Recognition of D-aminoacyl-tRNA deacylase by a nanobody

An exposed β-strand poses a double chemical problem: its backbone needs hydrogen-bond partners in the proper register, while the hydrophobic and polar side chains around it each need compatible neighbours. Here a nanobody meets such a strand, and the adjoining loops, on D-aminoacyl-tRNA deacylase from Streptococcus agalactiae serotype III. All structures and outcomes are computed predictions, untested by experiment.

Target sequence: MKIIIQRVNQASVSIEDDVVGSIEKGLVLLVGIAPEDTTEDIAYAVRKITSMRIFSDDEGKMNLSIQDIKGSVLSISQFTLFADTKKGNRPAFTGAADPVKANQFYDIFNQELANHVSVETGQFGADMQVSLINDGPVTIVLDTKNK

Starting nanobody: QVQLQESGGGLVQAGGSLRLSCAASGRTEDIELTGWYRQAPGKEREFVATILSGGGTYYADSVKGRFTISRDNAKNTVYLQMNSLKPEDTAVYYCAALTVTVVPGTVTIITFRNYWGQGTQVTVSS

Numbering is sequential along each chain, without an antibody scheme. Initially, the nanobody's CDR3 residues Thr108, Ile110 and Phe112 pair with the backbone of target Leu132, Val130 and Met128. Each mutant is compared with the template, the best nanobody so far, from which it is made.

In p.Phe112Trp + p.Asn114Tyr, two CDR3 side chains grow. Phe112 lies against target Leu30, Ile76, Met128 and Val130, and Asn114 hydrogen-bonds to target Asp127. The mutant is predicted to bind worse. Trp112 keeps its predecessor's partners and adds target Gln78, while Tyr114 meets target Gly125 and Ala126 but holds Asp127 only through a backbone hydrogen bond. The lost side-chain bond or the added bulk may be responsible.

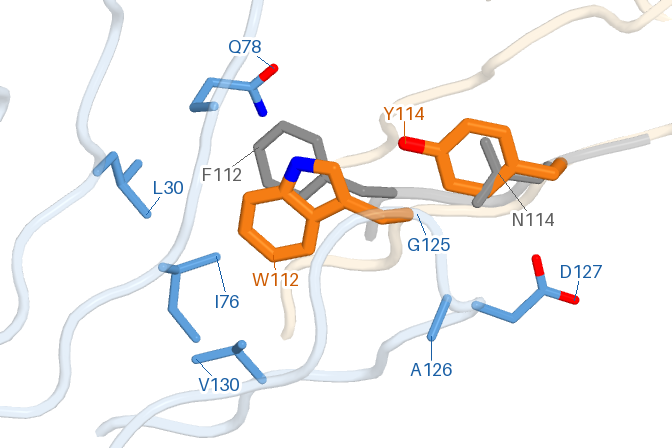
The p.Phe112Trp + p.Asn114Tyr sites are overlaid, with old side chains gray, new ones orange, and target residues including Leu30, Ile76 and Asp127 blue. Throughout, dashed lines are the polar contacts of just the one model drawn; some don't hold up in repeat predictions, and the text doesn't count them.

The mutant p.Val107Gly + p.Ile109Arg alters a CDR3 valine that grazes target Ser131, Leu132 and Ile133, and an isoleucine resting on target Gln129. The modelled interaction gets far weaker, and the nanobody cannot be placed reliably. Glycine may loosen the pairing strand, or arginine may fit poorly.

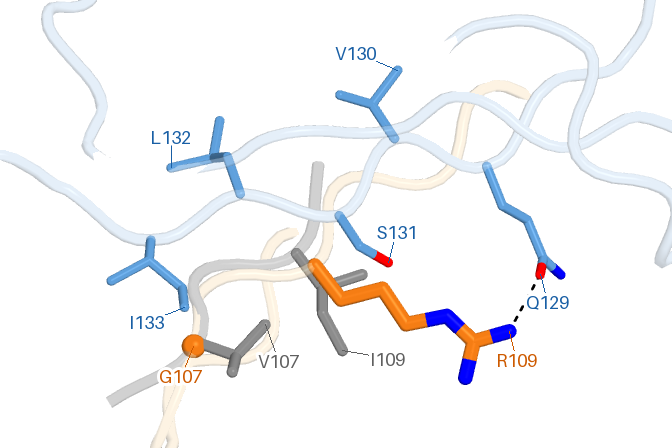
The p.Val107Gly + p.Ile109Arg sites appear with target Gln129 through Ile133.

With p.Tyr58Asp + p.Val107Gly, the same glycine accompanies replacement of a CDR2 tyrosine that contacts target Ala34 and Pro35. This is a far poorer predicted binder, again without a trustworthy pose. Suspicion falls on the shared glycine, although exchanging an aromatic ring for a charge could be costly in itself.

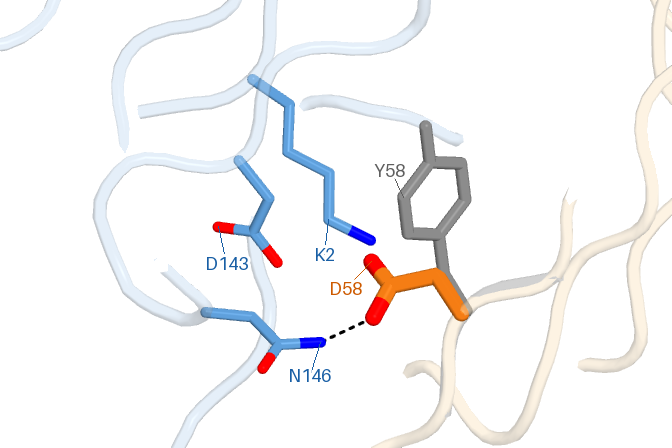
An overlay shows p.Tyr58Asp with target Lys2, Asp143 and Asn146.

The single substitution p.Ile109Gln puts an amide in place of the hydrocarbon lying on target Gln129. Predicted binding is about the same, and the template stays. Gln109 only brushes the strand, while the shifted CDR1 gains backbone hydrogen bonds with target Arg90, possibly in compensation.

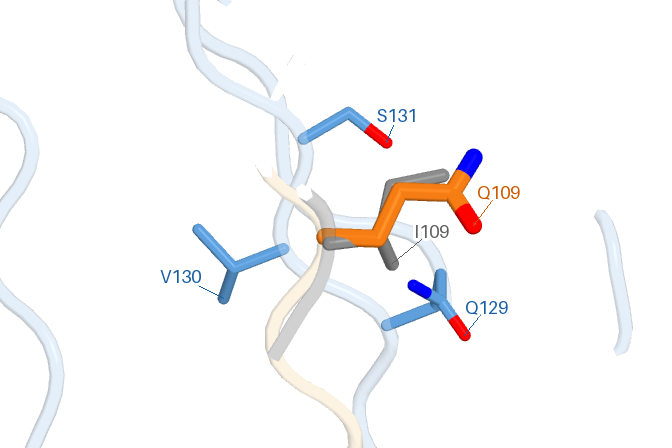
An overlay shows p.Ile109Gln with target Gln129, Val130 and Ser131.

Next, p.Tyr58Phe + p.Asn114Lys removes the hydroxyl from the ring beside target Pro35 and replaces the amide bonded to target Asp127. The mutant is predicted to bind far worse, and no dependable pose emerges. Since both mutants lacking Asn114 fare poorly, its hydrogen bonding may matter, but neither isolates it.

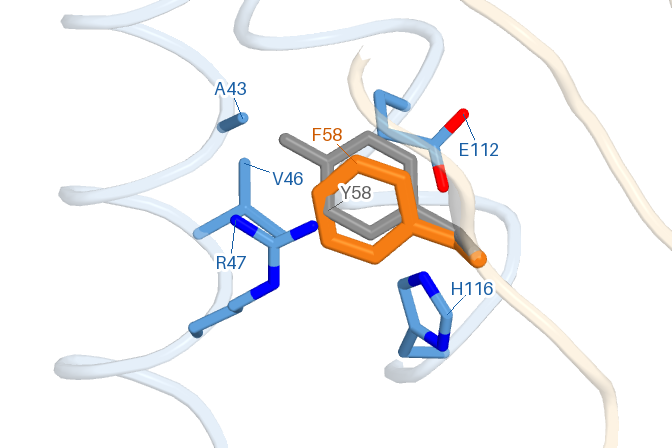
An overlay shows p.Tyr58Phe with target residues including Val46, Arg47 and His116.

In p.Ile109Thr, the isoleucine against target Gln129 gives way to a smaller residue bearing a hydroxyl. The modelled interaction gets stronger, and this mutant becomes the template. The pose adjusts, but Thr109 still rests on Gln129, so contacts do not explain the gain. Threonine plausibly preserves the β-branching that favors a strand while better suiting a polar neighbour.

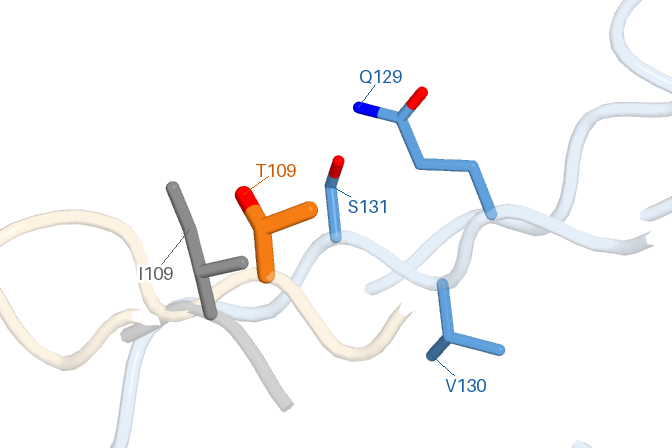
The p.Ile109Thr site appears with target Gln129, Val130 and Ser131.

The pair p.Leu52Phe + p.Arg113Lys changes a CDR2 leucine now touching target Thr80 and Thr94, and a CDR3 arginine lying against target Asp127. Predicted binding hardly moves, and neither substitution is retained. Phe52 adds target Ala96 and Lys113 forms a salt bridge with Asp127, but binder Thr108 loses its hydrogen bond to target Asn134, perhaps cancelling the gains.

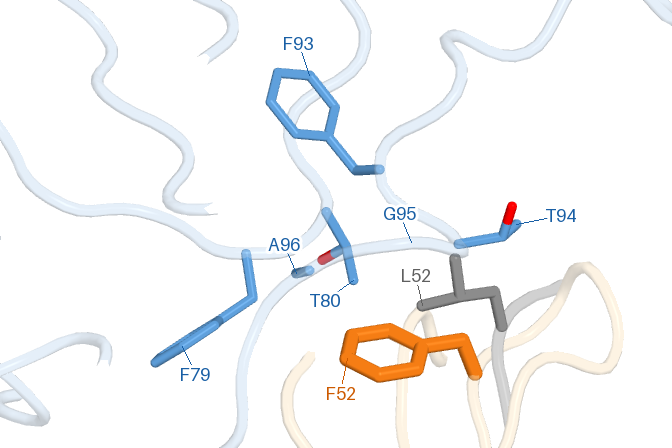
The p.Leu52Phe site is drawn with target residues including Thr80, Thr94 and Ala96.

In p.Leu98Arg + p.Arg113Lys, the same lysine substitution joins a change to a CDR3 leucine that scarcely reaches target Gln78 and Thr80. The result is a better predicted binder, and both substitutions enter the template. Arg98 hydrogen-bonds to the backbone of target Gly125 and Ala126, and Lys113 again pairs with target Asp127. Arginine's long reach and multiple donors probably suit the loop's carbonyls, though this comparison cannot apportion credit.

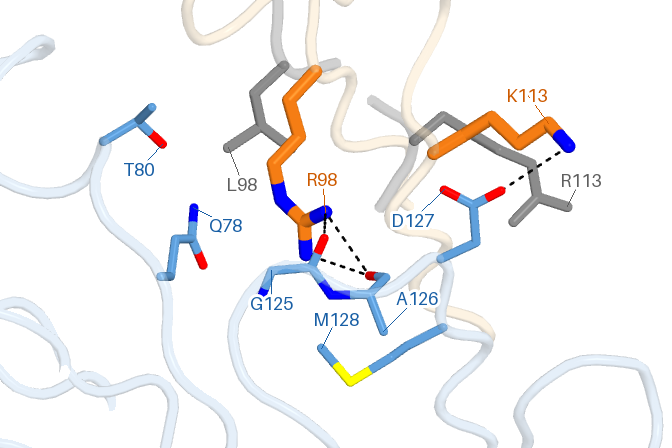
The p.Leu98Arg + p.Arg113Lys sites appear with target residues including Gly125, Ala126 and Asp127.

The substitution p.Ile110Phe enlarges a CDR3 residue whose backbone pairs with target Val130. The modelled interaction gets weaker. The ring reaches target Leu30 and Leu132 and the pairing survives, but the nanobody shifts, losing the hydrogen bond to target Asn134 and the salt bridge to target Asp127. Accommodating the ring seems to cost more than it returns.

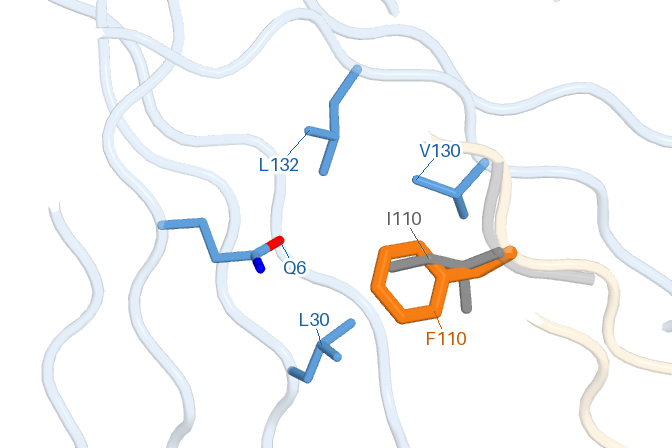
The p.Ile110Phe site is shown with target Gln6, Leu30, Val130 and Leu132.

Two CDR3 threonines change in p.Thr106Met + p.Thr111Tyr, the first skimming target Leu132 and Ile133, the second target Met128 and Gln129. This mutant is predicted to bind slightly worse. Met106 remains peripheral and Tyr111 settles on Gln129, while the salt bridge from binder Lys113 disappears, which may outweigh the added packing.

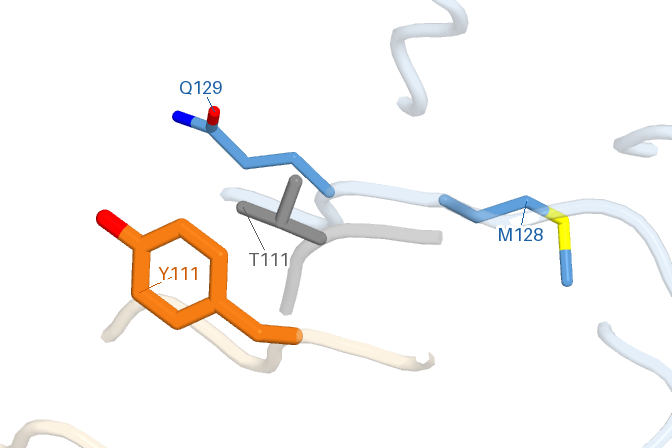
The p.Thr111Tyr site appears with target Met128 and Gln129.

In CDR2, p.Thr57Trp replaces a residue with no persistent target partner. The modelled interaction is about as strong as before, leaving the template unchanged. Trp57 pairs with the backbone of target Thr85 and engages target Lys86. Binder Tyr58, however, leaves target Ala96 and binder Lys113 loses its salt bridge, suggesting an even trade.

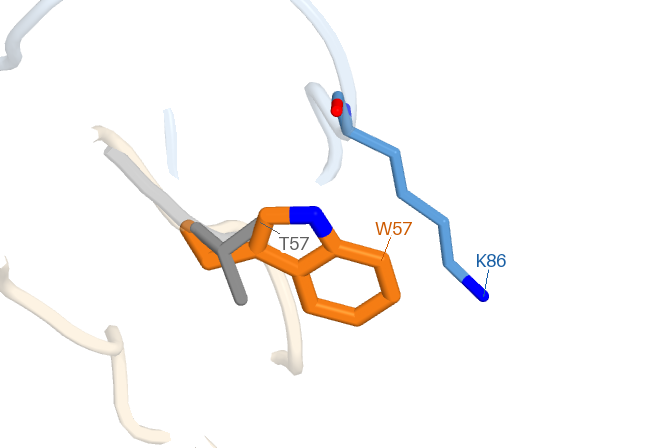
An overlay shows p.Thr57Trp with target Lys86.

The mutant p.Tyr58Leu + p.Thr109Phe exchanges the tyrosine, now against target Ala96 and Ala97, and the threonine on target Gln129. It is a comparable predicted binder and is not adopted. Leu58 finds target Pro35 and Ala83, and Phe109 spans target Gln129 and Ser131. This packing may offset another loss of the salt bridge to target Asp127.

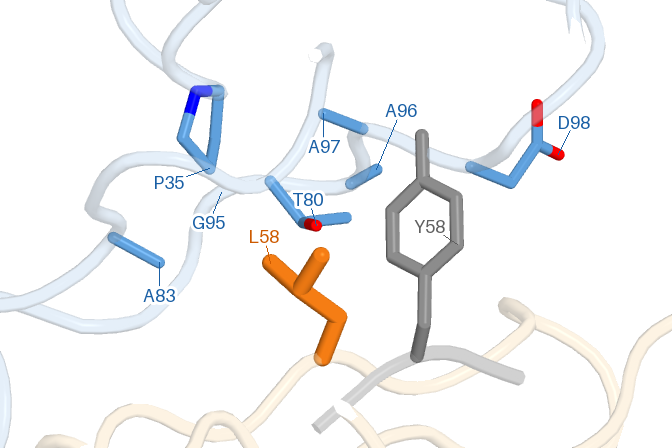
The p.Tyr58Leu site is drawn with target residues including Pro35, Ala83 and Ala96.

With p.Gly56Ala, a methyl group is added at a CDR2 position lacking any lasting contact. Predicted binding is essentially unchanged, and the template keeps its glycine. Ala56 also finds no partner, which probably accounts for the indifference.

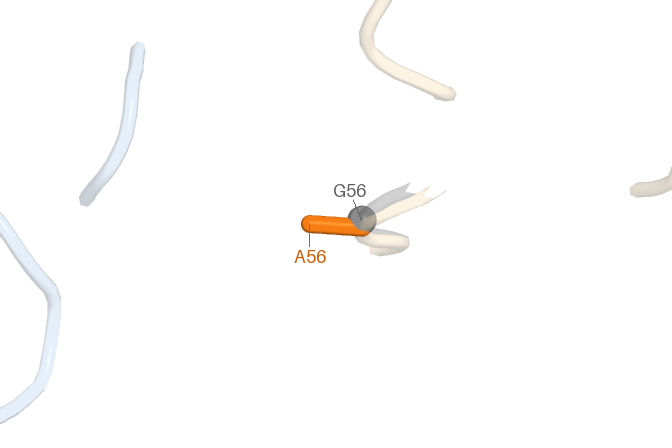
An overlay shows p.Gly56Ala, with no target residue near enough to draw.

The pair p.Leu33Val + p.Ser53Arg shortens a CDR1 leucine touching target Phe79 and Thr80 and replaces an unengaged CDR2 serine. The mutant is predicted to bind slightly better and becomes the template. Neither new residue holds a consistent contact, and binder Asn114 loses a hydrogen bond to target Asp127, so the contacts leave this small gain unexplained.

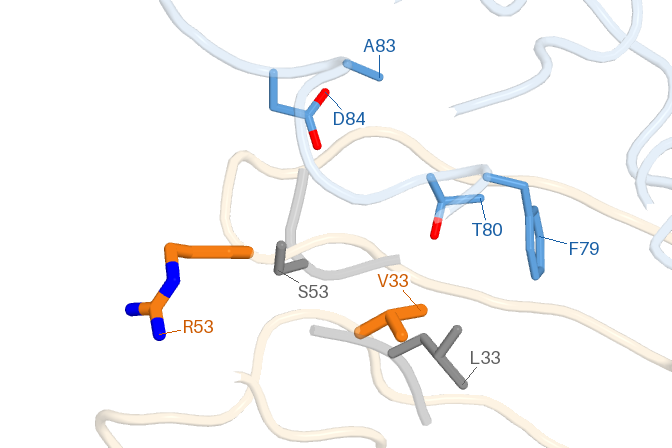
The p.Leu33Val + p.Ser53Arg sites appear with target Phe79, Thr80, Ala83 and Asp84.

In p.Gly54Tyr + p.Tyr59Ile, CDR2 gives up a glycine with no regular partner and a tyrosine that grazes target Ala96. The modelled interaction stays about level, and the pair is not kept. Tyr54 meets target Ala83 while Ile59 remains marginal. Loss of the hydrogen bond to target Asn134 may balance the new packing.

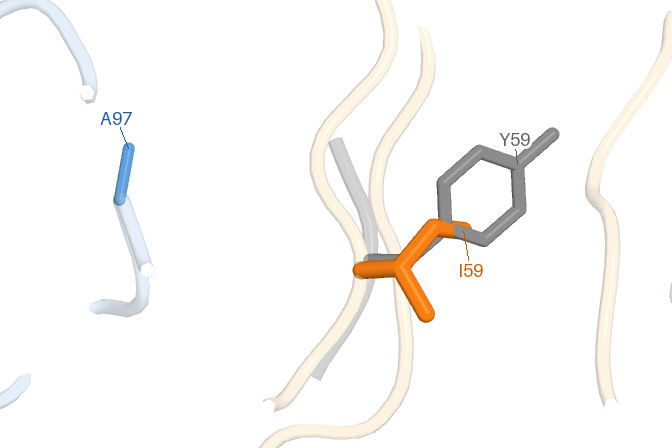
The p.Tyr59Ile site is shown with target Ala97.

The reversion p.Arg98Leu removes the side chain bonded to the backbone of target Gly125 and Ala126. It gives a poorer predicted binder. Leu98 lies against target Phe79 instead and cannot donate those hydrogen bonds. Because binder Lys113 remains, this comparison isolates a contribution from Arg98, probably through its hold on the loop.

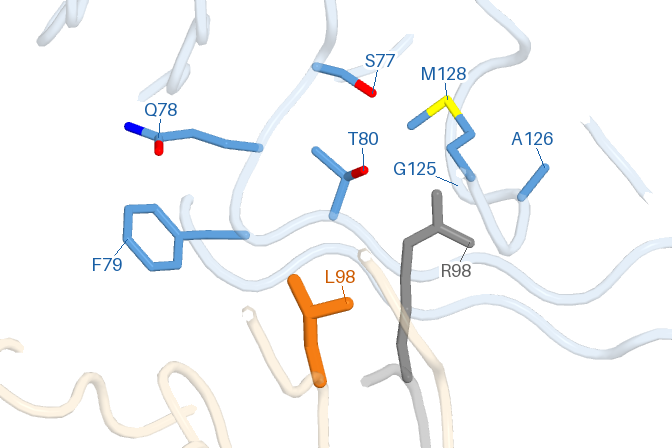
The p.Arg98Leu site appears with target residues including Phe79, Gly125 and Ala126.

The best design overall carries p.Leu33Val + p.Ser53Arg + p.Leu98Arg + p.Ile109Thr + p.Arg113Lys. It is predicted to bind far better than the starting nanobody, with a confidently modelled interface.

Final nanobody: QVQLQESGGGLVQAGGSLRLSCAASGRTEDIEVTGWYRQAPGKEREFVATILRGGGTYYADSVKGRFTISRDNAKNTVYLQMNSLKPEDTAVYYCAARTVTVVPGTVTTITFKNYWGQGTQVTVSS

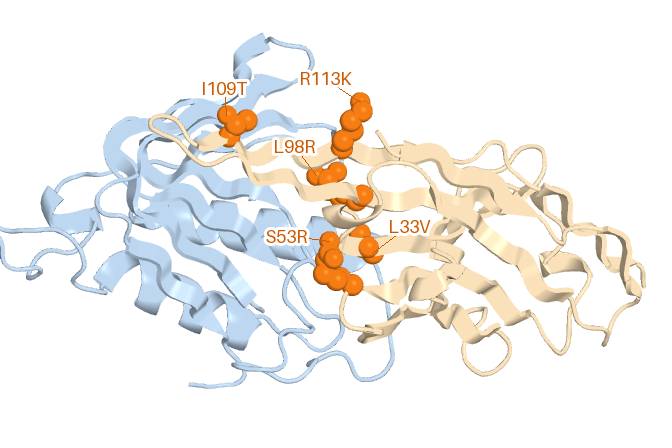
The whole final complex shows the target in pale blue and the binder in pale orange, with side chains that differ from the start as orange spheres.

For this target, the predictions favor a CDR3 strand whose positions 108, 110 and 112 pair with the backbone of target Leu132, Val130 and Met128, with Phe112 against target Ile76 and Met128. The best-supported side-chain choices are threonine at binder position 109, beside target Gln129, and arginine at 98, donating hydrogen bonds to target Gly125 and Ala126. Binder Lys113 and Asn114 complement target Asp127, although their separate contributions are unresolved. Further out, aromatic binder residues Phe47 and Tyr58 cover target Pro99 and Pro35, respectively.

The predictions disfavor phenylalanine at binder position 110. On the evidence of paired substitutions only, they also caution against glycine at 107, tryptophan at 112 and replacement of Asn114. Added rings in CDR2 bring no clear predicted benefit, and extra packing seems of little value when it displaces the polar contacts at either end of the paired strand.